The target is a MarR-type helix-turn-helix domain protein from Actinomycetes. The site considered here combines helical surfaces, exposed β-strands and adjoining loops. The binder is a 121-residue nanobody (VHH), numbered sequentially rather than by an antibody scheme.

Target sequence: MTTRAPADHASAPSQVPGTRPRLTGTGTSTGAGTVTGTAALAGERGPAPVPAAQARPSVLAGELRVAIGRSARRIRAERGEADLSEAQFGVLAALTAVGPMTPGALAEREHVRPPSMTRTVNSLVELGLVVKTGHPTDGRQITVALTSAGEAEVRETRRRRDAWLTRRLATLTSDERVLLVRAAELLRRIAAQ

Starting nanobody: EVQLVESGGGTVQPGGSLRLSCEVSGTDVSRSAAGWDRQAPGKQRELVATINRRGRILYADSVKGRFAISRDKDKNTVYLEMNNLKPEDTAVYYCDVAYKVPGTILGYESWGQGTQVTVSS

Predicted structure:
């Protein structure tokens, strides 16, 4: 924390000690500073400066891994009306993105063993969310395709996840949301390679 | 062999109501996923409502609050109650059913031939 330092108007930053020389106000800081700074009436200032040490790749990697992981788990907790497992929804999402696929291709894409994928696909067939049909060019193969109900379940799940996230984003300031737009661009770039 | 026969379409004024019926033969509708799609002239077919095998229901945003889907095991029939109809609801409405072929891993989704709903002032 904390910080205590007191933060902005609700509380000014503390004092995130370990940190900057008061310095002189120069750009050089030491350690994980806290601290000092006068909260001007400019409560309209942006977020407090981040100590340079926290932006080092090795330090930032740990913080991002935790934050991304927690955020993703919370988003996935929002489920559609069918209350699908993560594995079940993953199959529907893959079929939405790619179109009809063999169970083997699904297993490879989802990084699971073929018997596990077979069980997941069969459960979705029993729910009426997918069908298995003959492959269009090789009658010995089976393809898995979404039904109308399966398509609707993907849309509803995505709508619920976006609605939840929209409500959470609305509790942030405009500047914080702008920061997240830029962060999302960076995360897409990092994940691309 | 699954067959679906839609009925109950017609012409109504805006604000009116209709009830569509879809009689299903060849599979047990209470153990299948079912739904209604529609296609307006010059547009792609779109989902209207679905009820999955466990009874969970989803609606397109454009009909939520106005339409209600249900099924009747005794009559093996799927219904769509349509209230407060608008000109935008004018379309051919198709019933669909997703079912499993007994004794196999194969399944299919079948549609009927459709019933016309026209909402005009």

All structures and outcomes below are computed predictions, and none has been checked by experiment. Each round applies one or more swaps to the reference, meaning the best design so far.

## Round 1: R53I

The R53I variant is predicted to bind the target better than the starting design. The starting nanobody has no reliable placement, whereas the variant docks with I53, in CDR2, against target E126. A compact hydrophobic side chain may fit this helix end better than a long, flexible arginine. R53I is carried forward.

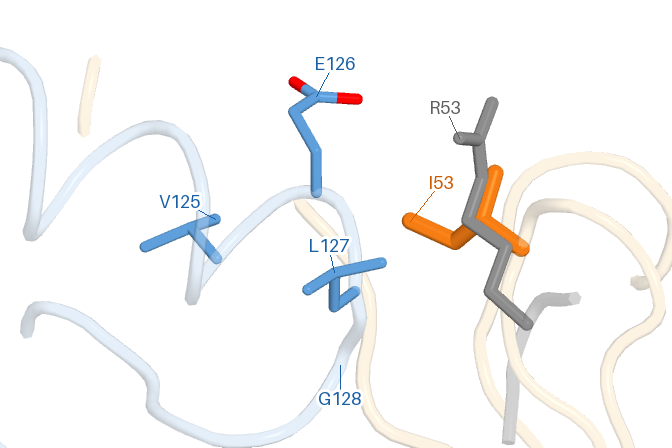
R53I beside target V125, E126, L127 and G128, with the old side chain gray, the new one orange and target residues blue. In every panel, a dashed line is a polar contact in that particular model; the text goes by what most predictions agree on, which may be fewer bonds.

## Round 2: G107R

Following G107R, the complex shows greatly impaired predicted binding. In the reference, G107 of CDR3 forms a main-chain hydrogen bond with the backbone of target K132, on a strand. With arginine, no dependable binding mode remains. Backbone pairing brings the chains close, probably too close for so large a side chain.

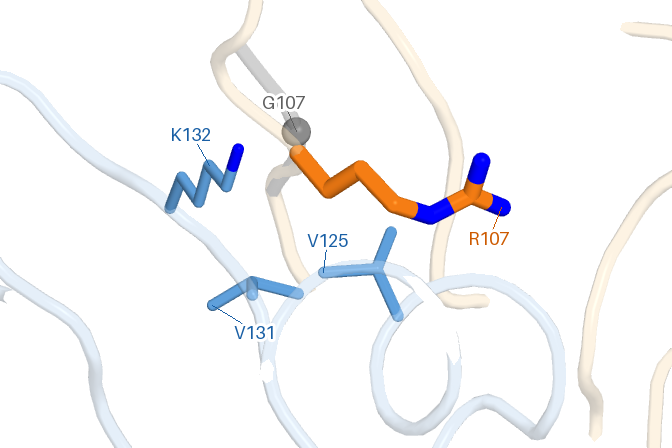
G107R overlaid on the reference pose, with target V125, V131 and K132.

## Round 3: I105L

For I105L, the computed verdict is neutral. Binder I105 rests against target I142, while leucine only grazes target K132. The nanobody shifts, adding contacts from I53 to target L127 and G128 but losing a hydrogen bond to target S148 and a salt bridge to target R159. These changes may offset one another, and the swap is not kept.

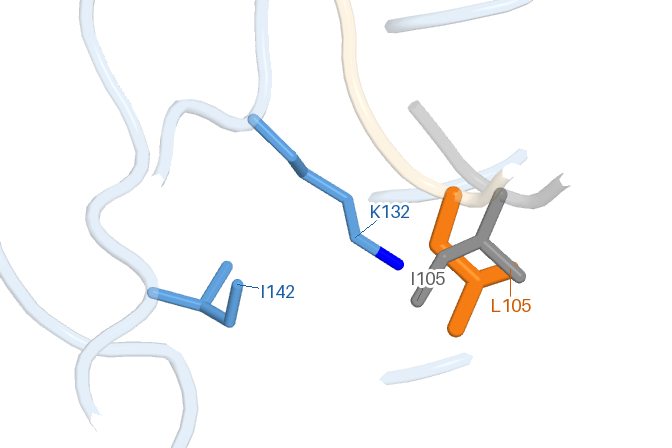
I105L with target K132 and I142.

## Round 4: L58T+G107T+E109T

Once L58T+G107T+E109T is introduced, the modelled interaction weakens sharply. In the reference, binder L58 lies against target E81 and A152, and binder E109 contacts target T147 and hydrogen-bonds to the S148 backbone. The variant cannot be placed reliably. A β-branched threonine might crowd the backbone pairing at 107, but the three effects cannot be separated.

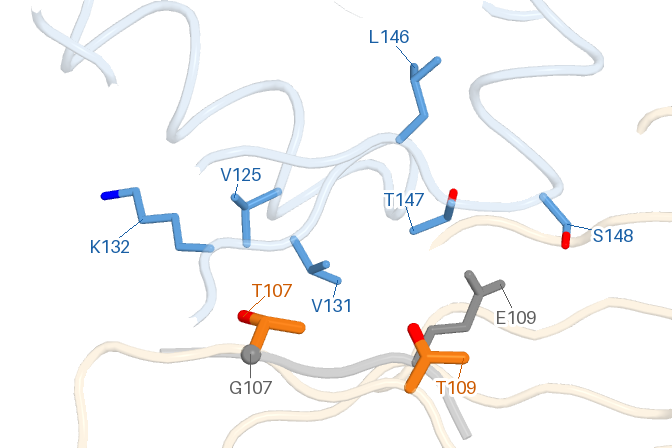
E109T and G107T overlaid on the reference pose, with target V131, K132, T147 and S148.

## Round 5: R54N

The R54N variant is predicted to bind about as well as the reference. Binder R54 only brushes target L127, and after a shift in pose asparagine brushes target E126 instead. The positive charge appears dispensable here, although the reference retains R54.

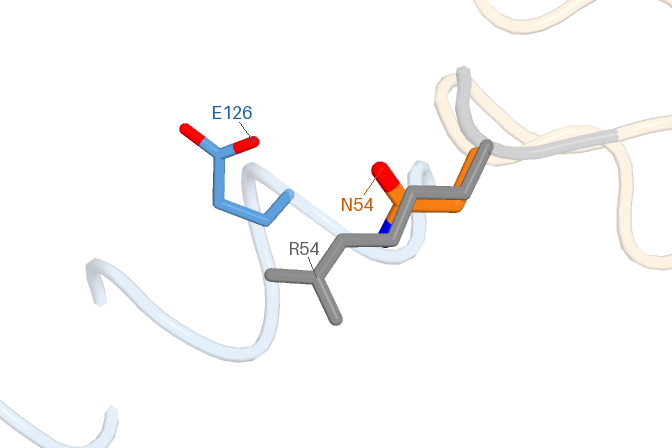
R54N near target E126, with the earlier binder overlaid on the new pose.

## Round 6: L106F+E109L

Following L106F+E109L, predicted binding is severely impaired. Binder L106 had rested on target T133, and the variant has no well-defined placement. Leucine at 109 cannot make side-chain hydrogen bonds near target S148, and phenylalanine may fit poorly at 106. Either swap could be responsible.

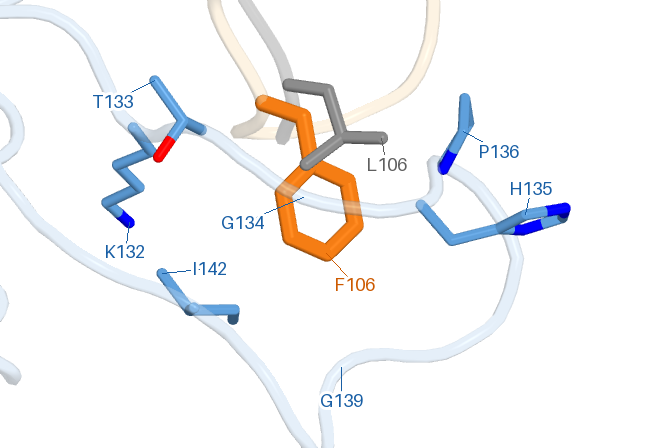
L106F with target K132, T133, G134 and I142.

## Round 7: L106R

For L106R, the computed verdict is a loss. The leucine that covered target T133 is gone, and the docking becomes uncertain. This single swap suggests that nonpolar packing on the strand helps hold CDR3 in place, and that a flexible, charged side chain substitutes poorly.

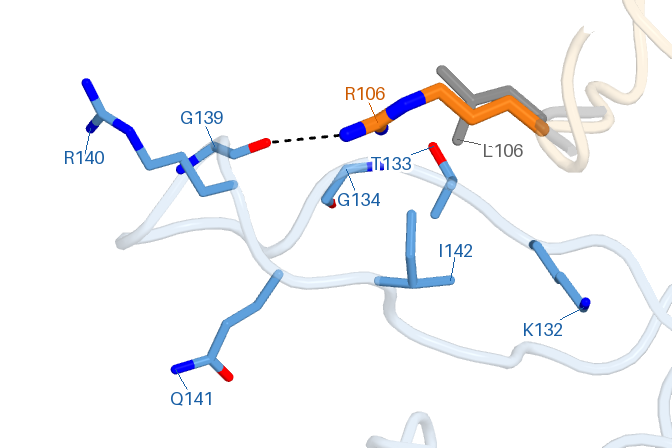
L106R with target T133, G134, R140 and I142.

## Round 8: I57R+G107F+Y108A

Once I57R+G107F+Y108A is introduced, the predicted interaction weakens greatly. Binder I57 had only marginal contact with target E81, whereas G107 paired with target K132 and Y108 lay against target T133. No convincing complex remains. Added bulk at 107 and loss of the ring at 108 are plausible causes, but neither is isolated.

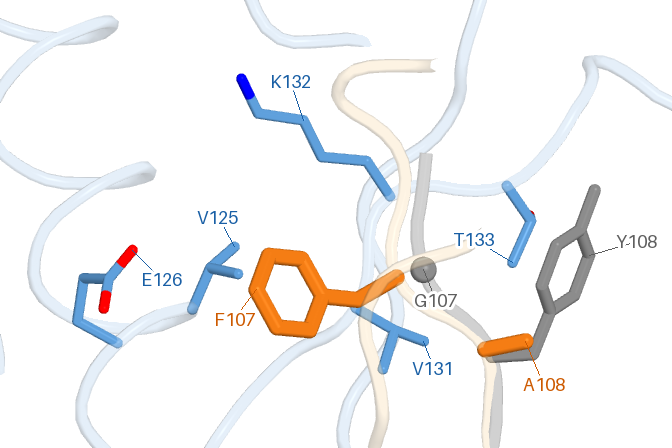
G107F and Y108A overlaid on the reference pose, with target V131, K132 and T133.

## Round 9: A98P+I105F+G107L

The A98P+I105F+G107L variant is predicted to bind far worse than the reference. All three positions lie in CDR3, where A98 had lightly touched target V131 and T147, I105 had met I142, and G107 had paired with K132. The variant lacks a credible pose. It shares a large residue at 107 with earlier losses, although proline could also distort the loop.

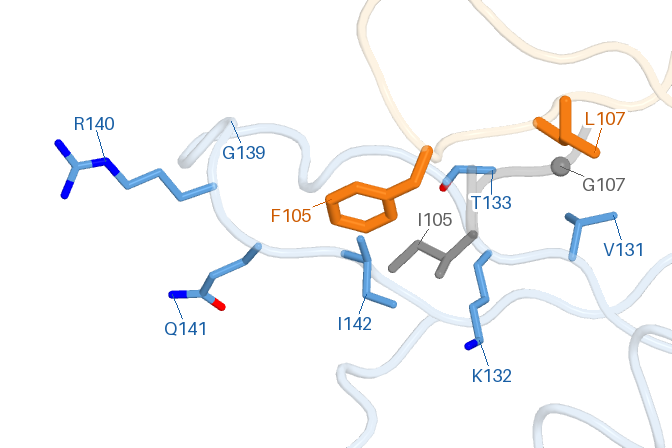
G107L and I105F overlaid on the reference pose, with target V131, K132, T133 and I142.

## Round 10: G107S

Following G107S, the complex shows improved predicted binding. Serine preserves the main-chain pairing with target K132, adds a hydrogen bond to that residue's backbone and fits against target V131. Binder W111 also comes to rest on target S148. Serine seems small enough for a space that arginine could not occupy, while supplying a hydroxyl that glycine lacks. G107S joins R53I in the reference.

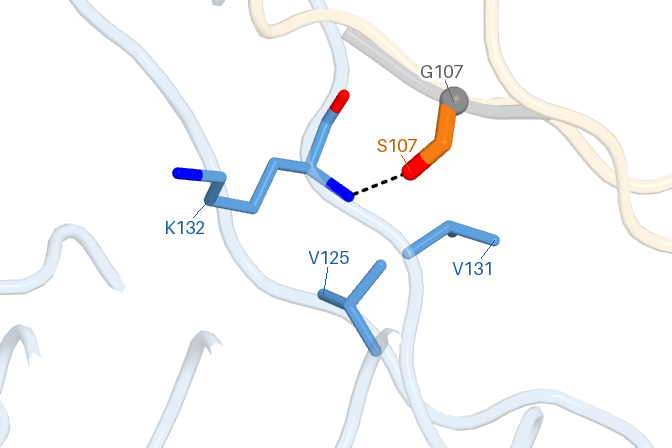
G107S with target V125, V131 and K132.

## Round 11: R56W

For R56W, the computed verdict is neutral. R56, in CDR2, hydrogen-bonds to the backbone of target loop residues E81 and A82, whereas tryptophan finds no lasting contact. Binder W111 also leaves target S148. The arginine's bonds may be worth little on balance, as is common where water competes for them. The swap is not kept.

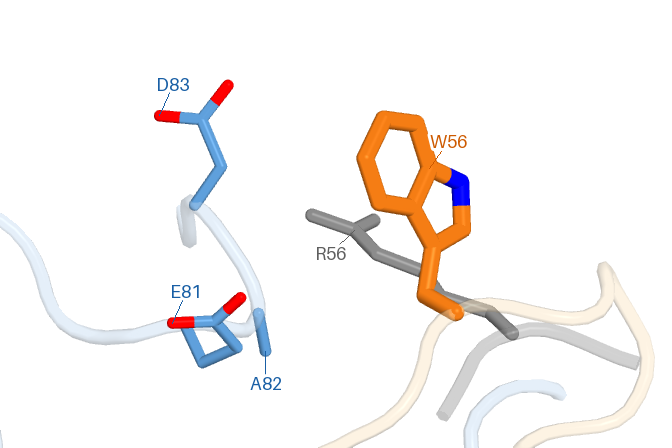
R56W with target E81, A82 and D83.

## Round 12: E109R

Once E109R is introduced, the modelled interaction persists at about the same strength. Arginine still contacts target T147, hydrogen-bonds to S148 and the L146 backbone, and forms a salt bridge with E151. The pose shifts, bringing binder L47 and T50 against target S148 while binder D37 and W111 lose hold of it. The new contacts apparently just replace the old ones, and E109 stays.

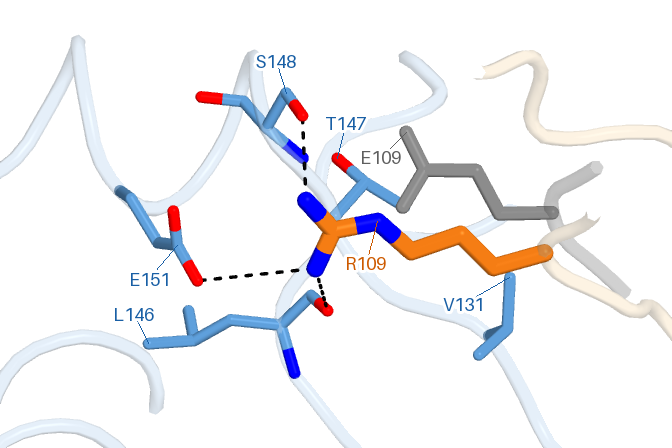
E109R with target L146, T147, S148 and E151.

## Round 13: L58A+I105T

The L58A+I105T variant is predicted to bind about as well as the reference. Alanine gives up the contacts of binder L58 with target E81 and A82, and threonine at 105 only skims target K132 and I142. Neither hydrophobic side chain seems essential. The reference is unchanged.

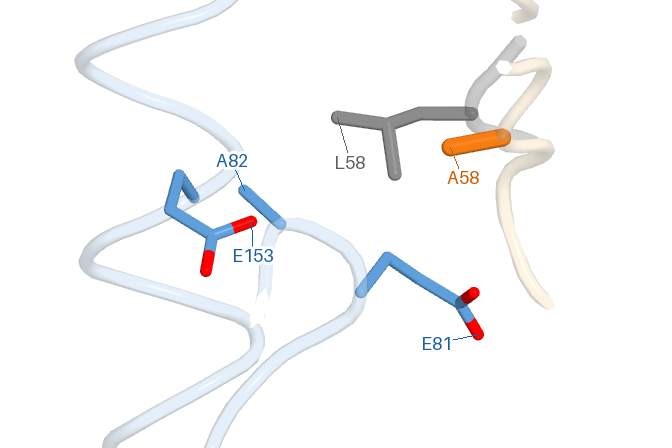
L58A with target E81, A82 and E153.

## Round 14: A33H+I105V

Following A33H+I105V, predicted binding improves. A33, in CDR1, scarcely reached target G128. Histidine lies against target L127 and G128 and hydrogen-bonds to the backbone of V125, E126 and G128, where a helix ends and exposes carbonyl groups. Valine at 105 loosens the contact with target I142. The new contacts come from histidine, but neither swap is tested alone. Both are carried forward.

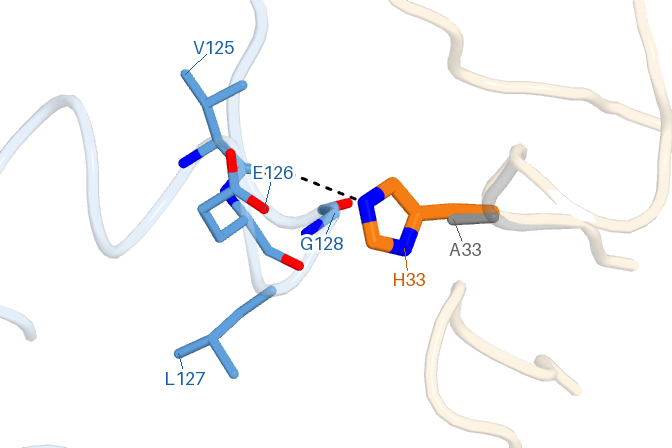
A33H with target V125, E126, L127 and G128, the earlier binder overlaid on the new pose.

## Round 15: Y108D

For Y108D, the computed verdict is a loss. Binder Y108 sits against target T133, whereas aspartate makes only glancing contact with target V131 and T133. A short, charged group probably cannot replace the ring's broad packing surface, and it is costly to strip of water.

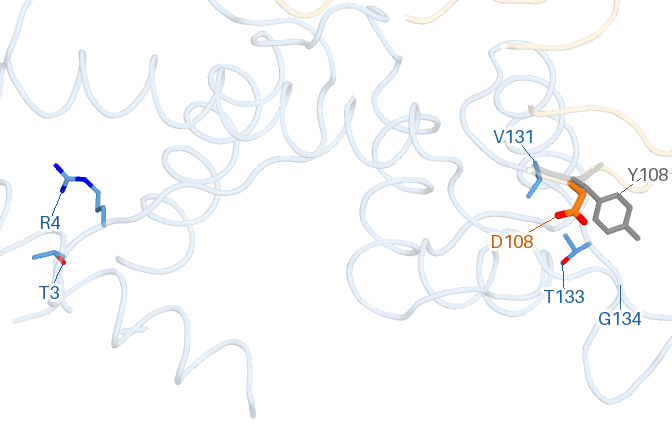
Y108D with target V131, T133 and G134.

## Round 16: H33A+R56N+L58N

Once H33A+R56N+L58N is introduced, the modelled interaction strengthens greatly. Binder N56 keeps a hydrogen bond to the target E81 backbone and nestles against E81 and A82. Where binder L58 met only target E81, N58 also reaches A152 and E156 and hydrogen-bonds to E153. The restored A33 gives up histidine's hydrogen bonds but still contacts target G128.

The nanobody shifts, placing framework L47 against target S148 and E151, and T50 against S148. Binder D61 escapes the like charge of target E156 but loses its salt bridge to R159, and binder D37 loses its bond to S148. Short, neutral amides may suit this acidic patch, although no single swap can be credited. All three enter the reference.

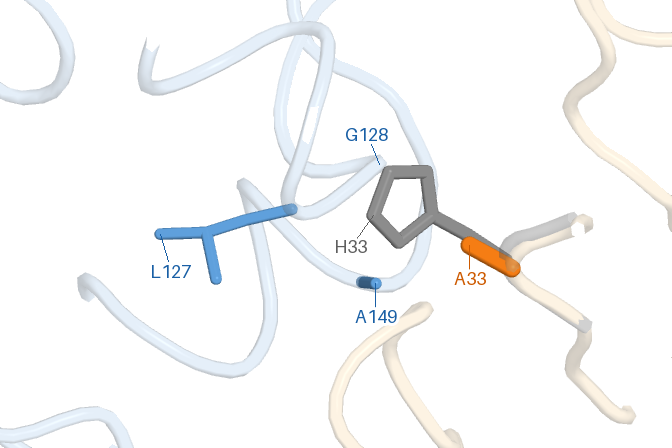
H33A with target L127, G128 and A149, the earlier binder overlaid on the new pose.

## Round 17: R54E

The R54E variant is predicted to bind far worse than the reference. Binder R54 now rests on target L127, and glutamate leaves the nanobody without a reliable placement. Because neutral asparagine was tolerated, albeit in an earlier reference, repulsion from acidic target residues such as E126 is a likelier cause than the loss of arginine itself.

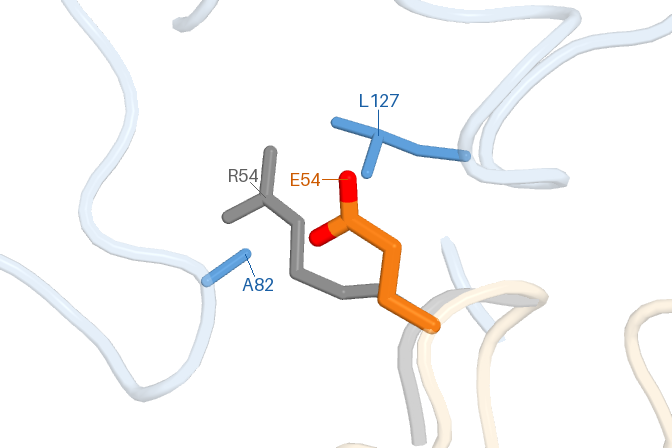
R54E overlaid on the reference pose, with target A82 and L127.

## Round 18: T50F

Following T50F, the complex shows impaired predicted binding. T50, in CDR2, fits against target S148, A149 and A152, a helix face of small side chains. Phenylalanine meets target G128 and A149 instead, and the pose moves. Binder A33 leaves target G128 and binder L47 leaves S148 and E151, while binder D61 again approaches target E156. The ring is probably too bulky for this close fit, and T50 stays.

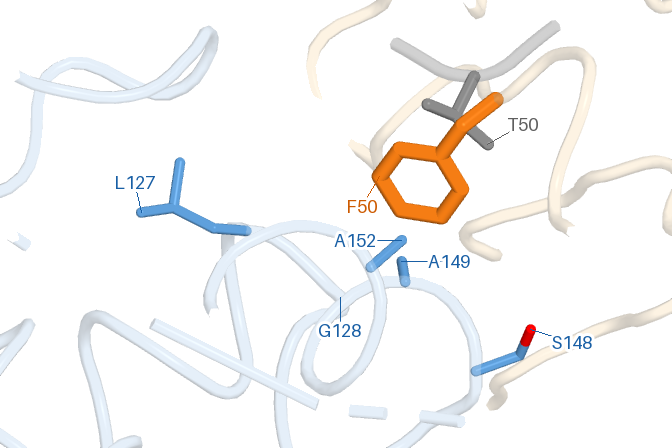
T50F with target G128, S148, A149 and A152.

## Final design and interface preferences

The best design is the reference established in round 16. It differs from the start by R53I+R56N+L58N+I105V+G107S, has a confidently modelled interface and is predicted to bind far better.

Final nanobody: EVQLVESGGGTVQPGGSLRLSCEVSGTDVSRSAAGWDRQAPGKQRELVATINIRGNINYADSVKGRFAISRDKDKNTVYLEMNNLKPEDTAVYYCDVAYKVPGTVLSYESWGQGTQVTVSS

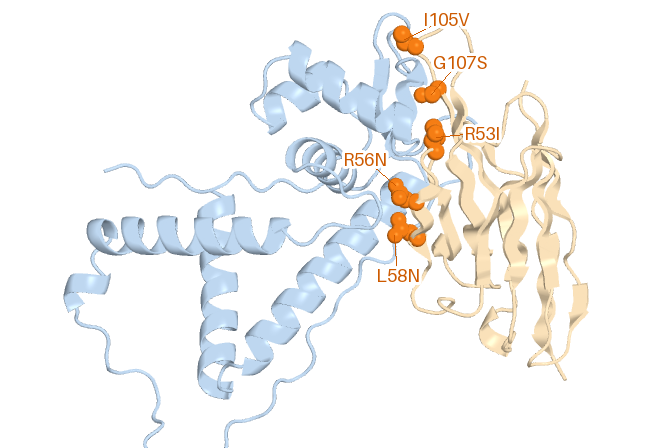
The whole final complex, with the target pale blue, the binder pale orange and side chains that differ from the start as orange spheres.

Along the target strand V131–T133, the predictions favor backbone pairing by CDR3, with a small serine at binder position 107 flanked by L106 and Y108, which both cover target T133. Position 105 accepts several medium-sized residues. Position 109, facing target T147 and S148, accepts a long polar side chain of either charge.

At the target helix end V125–G128, they favor a hydrophobic I53, with binder K100 pairing with target E126 and a positive or neutral residue at binder position 54. Against target S148–E156 and the E81–A82 loop, they favor a compact T50, nonpolar packing by L47 and, as a set with A33, asparagines at 56 and 58.

The predictions argue against bulk at binder positions 50 and 107, acidic residues at 54 and 108, and arginine at 106.